Q: Which surface of the target, an mRNA interferase from Bacillales, does this 71-residue minibinder cover?

Target: MKRGDVYLADLSPVKGSEQGGKRPVVIIQNNTGNKYSPTVIVAAITGKINKAKIPTHVEIDADTYHLDMDSVILLEQIRTIDKKRLLERLTNLSEEKMKEVDNALAISVDLHPLT

Starting binder: GMSLEEQIRAVQREMLDAILRLLALFDDPKFDPANAADRREHDELDRRLQEAQARYDRLMAEYERQQRERS

Folding the sequences together gives this model.
């Protein structure tokens, strides 16, 4: 398991809108944290819908990454989960795509500076 | 006090701050998991993240319940 890997994760009984389903997540945590922490920082992935450009979303092409459908990484839905909830590695993202993820994360932080 | 929506946003900021500090800690080449002080720093940040995440989950459940009652 390394940063940029996409895993199927068991988010049960995680609340929010995910009623405990299995869904893909991308590993944001680096190799040092992944080696020694029982938890991992991830961002949620969902099937692509024709949303307007949302600066905290990163699109991932199904053909390029061998996914069933075009998908979107949601950097506003970042959280920590127990490593035991990671089931199966589905793919891994390129270094270039992970730079897009870094940029989207920075934007997400800026969009939550106040309420 | 703060409205429920304001509380949710405040907790989201708390979660993101803890996440960013953990990522920076892991990126620090001086971070050594064999060092007890470094592990304590990690554990404190992880604890803060876990507590904030739990509160966020409770607030979101309450928010969703209120939205259903008002629709």
């Amino acid at each position: 398991m390394k940063r940029g890997d996409v895993y199927l994760a068991d988010l049960s009984p995680v609340k929010g809108s995910e009623q405990g389903g299995k869904r893909p997540v991308v590993i944001i945590q680096n190799n040092t944290g992944n080696k020694y922490s029982p938890t991992v920082i991830v961002a949620a992935i969902t099937g692509k819908i024709n949303k307007a450009k949302i600066p905290t979303h990163v699109e991932i092409d199904a053909d390029t990454y061998h996914l069933d459908m075009d998908s979107v990484i949601l950097l506003e839905q970042i959280r920590t989960i127990d490593k035991k909830r990671l089931l199966e590695r589905l793919t891994n993202l390129s270094e270039e795509k992970m730079k897009e993820v870094d940029n989207a994360l920075a934007i997400s932080v800026d969009l939550h500076p106040l309420t | 006090g703060m409205s429920l929506e304001e509380q949710i946003r405040a907790v989201q900021r708390e979660m993101l701050d803890a996440i960013l500090r953990l990522l920076a800690l892991f990126d620090d080449p001086k971070f050594d998991p064999a060092n007890a002080a470094d592990r304590r720093e990690h554990d404190e940040l992880d604890r803060r993240l876990q507590e904030a995440q739990a509160r966020y989950d409770r607030l979101m459940a309450e928010y969703e319940r209120q939205q259903r009652e008002r629709s």

A: Its first helix lies across a hydrophobic patch formed by target I28, I41, I78, L105 and V109. Its loop reaches target T32 and Y36, and its second helix meets the polar target residues S37, T39, R79 and T80. All structures and outcomes here are computed predictions, with no binding measurements behind them.

Q: What does Q12N+D57F+E64D do? Binder D57 forms a salt bridge with target R79, while Q12 grazes target H112 and E64 target G16 and S17.

A: The mutant ranks far lower than the start, with no reliable pose. Phenylalanine cannot pair with arginine's charge, a plausible cause, though the substitutions are not separated.

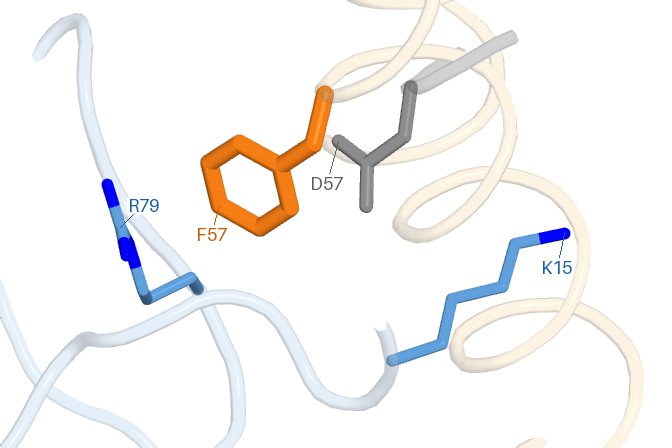
D57F near target K15 and R79, with the old side chain gray, the new one orange and target residues blue. These views use one predicted model apiece and draw its polar contacts as dashes; the text counts only contacts that most of the models share.

Q: And R9F+Q12I+A61S? Binder R9 has no steady partner, Q12 grazes target H112, and A61 brushes target K15.

A: This is predicted to be very damaging. The binder cannot be placed with confidence, and such faint original contacts do not explain why.

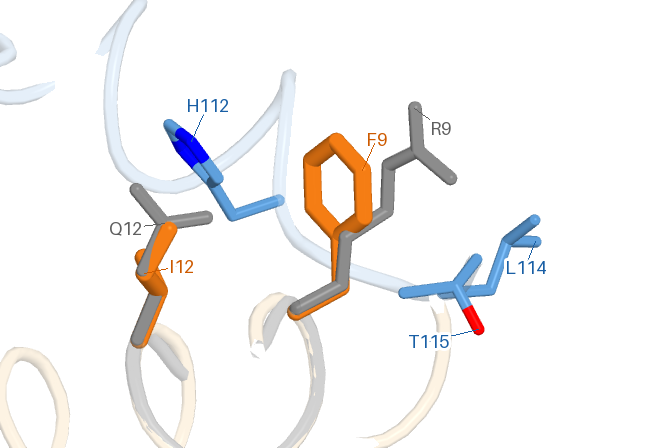
R9F+Q12I laid onto the earlier pose, near target H112, L114 and T115.

Q: What about E6H+L16Y+D27E? Binder E6 lacks steady contact, L16 rests against target V109 and H112, and D27 hydrogen-bonds to target N30.

A: It is predicted to be neutral. Y16 keeps target H112 and hydrogen-bonds to target S108 and the backbone of L75 and E76, while E27 only skims target N30. The gains and losses may cancel.

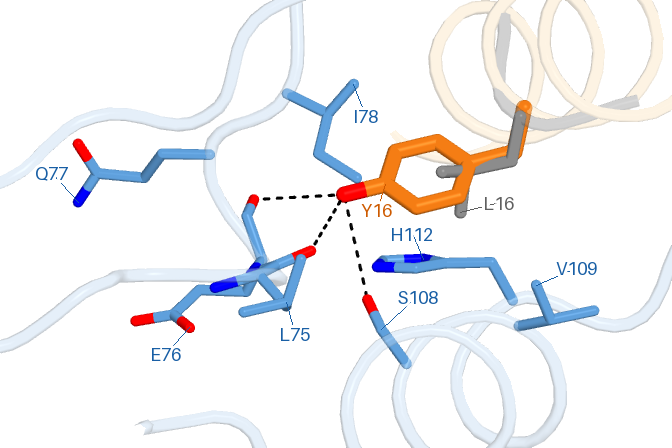
L16Y among target L75, E76, S108, V109 and H112.

Q: How does L16I+L49I+E64L fare? Binder L16 lies against target V109 and H112, L49 against target T80, and E64 skims target G16 and S17.

A: It ranks about level. The pose shifts: I16 retains target H112, I49 retains target T80, and L64 has no steady partner. Binder I19 gains target R79, L20 gains target I78, and Q50 hydrogen-bonds to target T80, perhaps offsetting the lost packing against target V109.

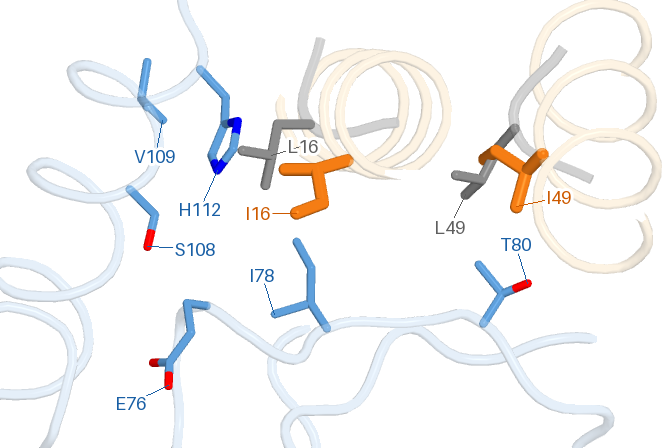
L16I+L49I with target I78, T80, V109 and H112.

Q: And E14L+L16I+D27G, which alters binder L16 again, along with the noncontacting E14 and D27, partner of target N30?

A: These are predicted to be tolerated. I16 holds target H112, L14 stays free, G27 hardly reaches target N30, and binder H42 gains target Y36. The D27 hydrogen bond appears dispensable.

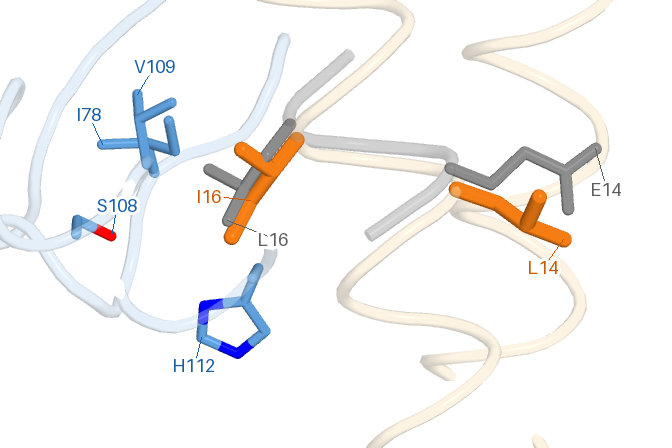
L16I+E14L with target I78, S108, V109 and H112.

Q: What of I19N+L20A+D27A? Binder I19 sits against target I41 and I78, L20 against target L105 and V109, and D27 bonds to target N30.

A: The mutant ranks far lower and has no dependable pose. Thinning adjacent hydrophobic contacts at once may leave too little covering the patch.

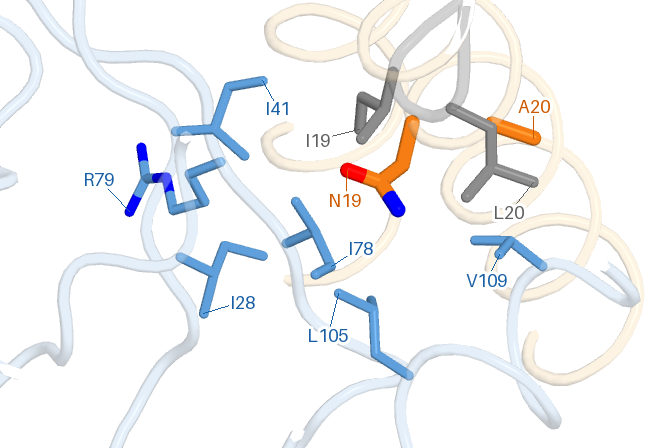
I19N+L20A facing target I41, I78, L105 and V109.

Q: V11T+I19S+D27A changes the same binder I19 and D27, plus V11, which has no stable contact. What happens?

A: It is predicted to be strongly deleterious, with no trustworthy placement. Since D27 seems dispensable, the likeliest cause is a serine too small and polar to cover target I41 and I78.

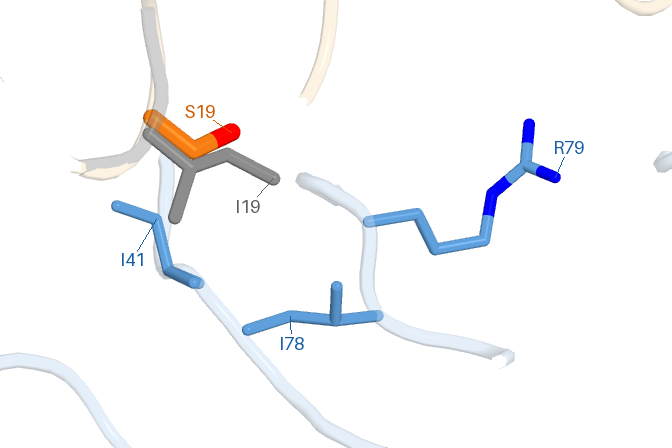
I19S laid onto the earlier pose, beside target I41, I78 and R79.

Q: And L16G+F26L+D27Y? Alongside the L16 and D27 contacts, this involves binder F26, which lies against target Q29 and G33 and makes a backbone hydrogen bond to target N30.

A: The combination is predicted to be very harmful, and the pose is uncertain. Glycine removes a packing side chain and favors helices poorly, while leucine lacks the broad ring; either could contribute.

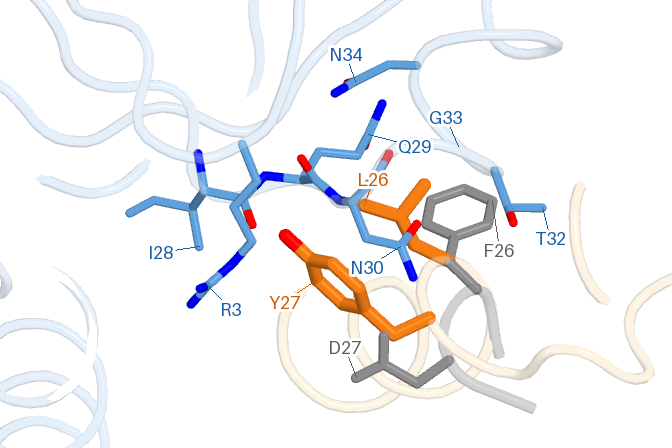
F26L+D27Y laid onto the earlier pose, near target Q29, N30 and G33.

Q: What about R9K+L16E+D27M? Binder R9 is free, L16 meets target V109 and H112, and D27 meets target N30.

A: It ranks far lower, without a convincing pose. Placing glutamate's charge against the hydrophobic patch is probably costly.

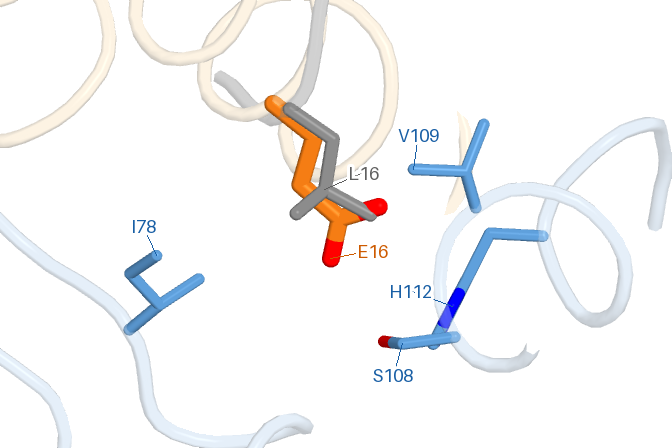
L16E laid onto the earlier pose, by target I78, S108, V109 and H112.

Q: And R9D+L49W+M60Q? Of these binder residues, only L49 has a steady partner, target T80.

A: It is predicted to be severely damaging. No reliable pose emerges; tryptophan may be too bulky where isoleucine fits, though the other substitutions could matter.

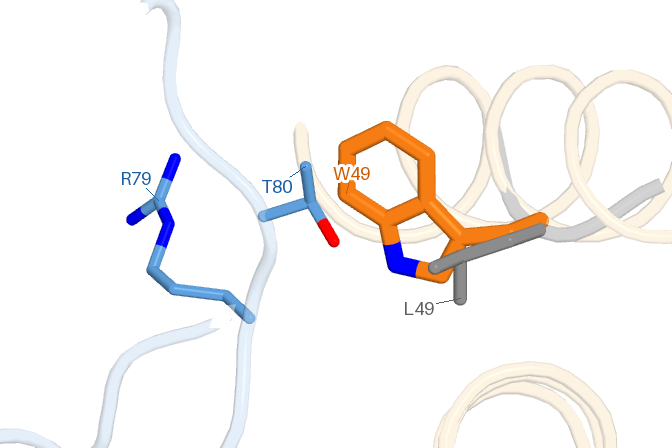
L49W beside target R79 and T80.

Q: How about L16I+L20A+D27A? The old binder residues touch target V109 and H112, L105 and V109, and N30, respectively.

A: This is predicted to be harmless, and the start remains the current lead. A20 loses steady contact and A27 merely brushes target N30, but I16 covers target I78, V109 and H112, possibly compensating. That points toward I19N, in that setting, in the earlier I19N+L20A+D27A result.

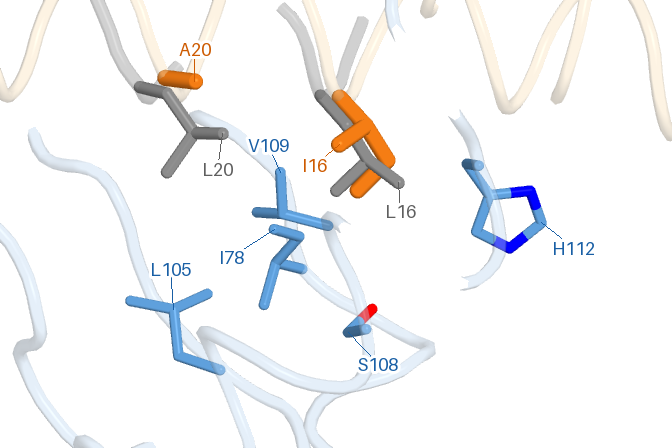
L16I+L20A with target I78, L105, V109 and H112.

Q: What does Q12H+L20I+E69A do? Binder Q12 grazes target H112, L20 covers target L105 and V109, and E69 has no steady partner.

A: It ranks higher and becomes the current lead. I20 keeps the same partners, H12 lightly touches target E76 and H112, A69 stays free, and binder H42 gains target Y36. Isoleucine's branching may suit the patch, but no substitution can be credited alone.

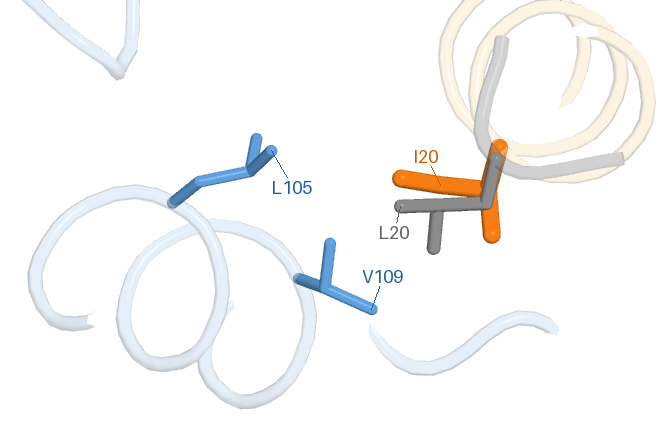
L20I against target L105 and V109.

Q: On that lead, what about I19N+R21Q+Q50F? Binder I19 covers target I41 and I78, R21 is free, and Q50 skims target T39 and T80.

A: The mutant ranks far lower. N19 lies against target I78 and R79, hydrogen-bonding to the target's I78 and T80 backbone and T80 side chain. Q21 grazes target L114, F50 presses on target T39, T80 and I81, and binder L23 loses target Q29. The added ring may disturb the seating, though the contacts give no clear explanation.

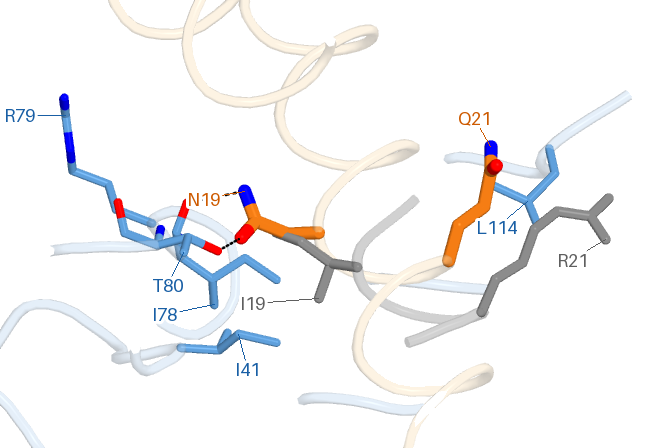
I19N+R21Q with target I78, R79, T80 and L114.

Q: And D17G+I19N+L49I? Binder D17 rests on target L114, I19 on target I41 and I78, and L49 on target T80.

A: It is predicted to be advantageous, and all three carry forward. N19 packs against target I78 and R79 and hydrogen-bonds to the backbone and side chain of target T80. G17 and I49 only graze their old partners, while binder R21 gains target L114 and F26 gains target I41. Asparagine may repay its burial by bonding to the strand, but its mixed results suggest that the accompanying substitutions matter.

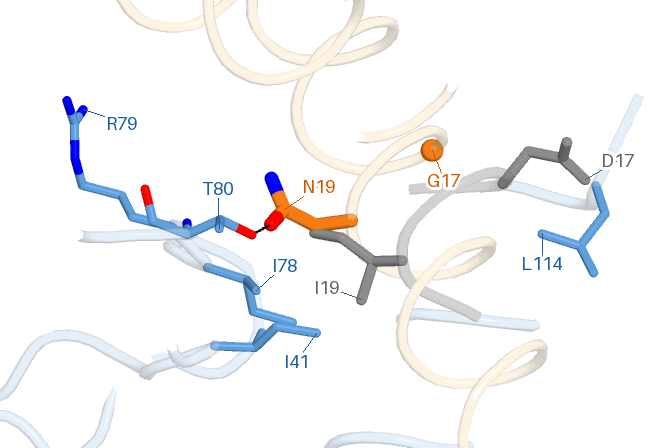
I19N+D17G with target I41, I78, R79, T80 and L114.

Q: What of E14L+A18L+D46L? Binder E14 and A18 lack steady contacts, and D46 now only skims target T39 and T80.

A: The set is predicted to be beneficial and becomes the current lead. L46 settles against target T39, binder H42 hydrogen-bonds to target S37, and L14 and L18 stay free. Leucine may suit threonine's methyl group better than a poorly paired charge does, and the leucines could also stabilize the helices.

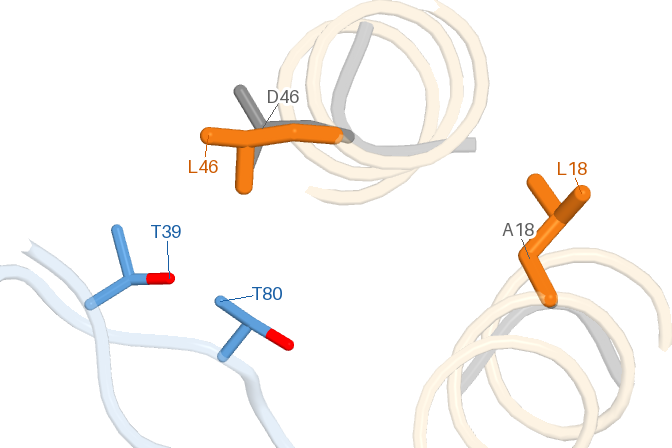
D46L+A18L with target T39 and T80.

Q: How does F26S+D57E+E64H fare? Binder F26 touches target Q29, N30, G33 and I41, D57 pairs with target R79, and E64 is free.

A: It ranks far lower than the current lead. S26 scarcely reaches target Q29, and E57 and H64 have no steady partners. Binder H42 loses its bond to target S37, and Q53 its packing against target R79. Losing the ring and the salt bridge together probably loosens both helices' contacts.

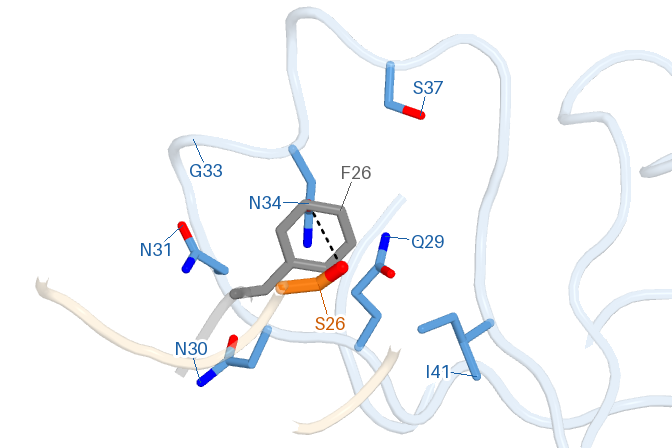
F26S near target Q29, N30, G33 and I41.

Q: And R39V+H42L+D57L? Binder R39 and H42 lean on target Y36, H42 bonds to target S37, and D57 pairs with target R79.

A: This is predicted to be highly deleterious. V39 and L42 lose contact, and L57 meets target P13 instead. Binder I20 loses target L114, and F31 loses target T32 and Y36. Aliphatic side chains apparently cannot replace these polar ones.

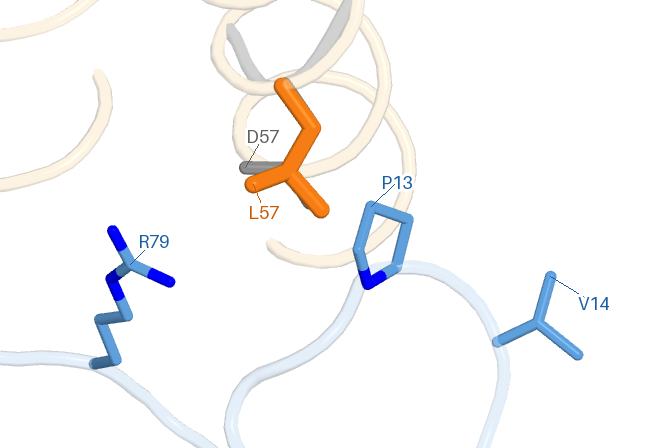
D57L near target P13, V14 and R79.

Q: Which design ranks highest overall?

A: The one carrying Q12H+E14L+D17G+A18L+I19N+L20I+D46L+L49I+E69A. It ranks far higher than the start and has a confidently predicted interface.

Final binder: GMSLEEQIRAVHRLMLGLNIRLLALFDDPKFDPANAADRREHDELLRRIQEAQARYDRLMAEYERQQRARS

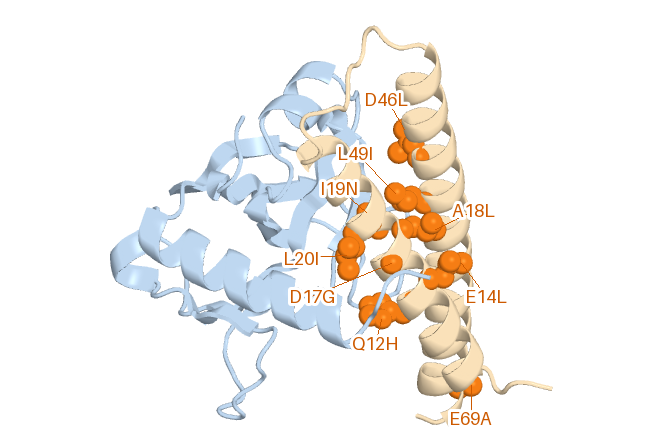
The final complex, with the target pale blue, the binder pale orange and side chains that differ from the start as orange spheres.

Q: What does this target want from a binder?

A: The predictions favor hydrophobic side chains at binder 16, 20, 22 and 23 over the central patch, and phenylalanine at 26 against target Q29, G33 and I41. Binder 19 takes isoleucine or, in some settings, an asparagine bonding to target T80, and leucine at 46 suits target T39. Around the rim, they favor keeping binder F31, R39 and H42 by target Y36, and binder Q53 and D57 by target R79. Binder 27 is permissive.

They disfavor glycine or glutamate at binder 16, serine at 19, smaller residues at 26, large aromatics at 49 or 50, and replacing H42 or D57, even with glutamate at 57. Each warning is an inference from mutants carrying several substitutions.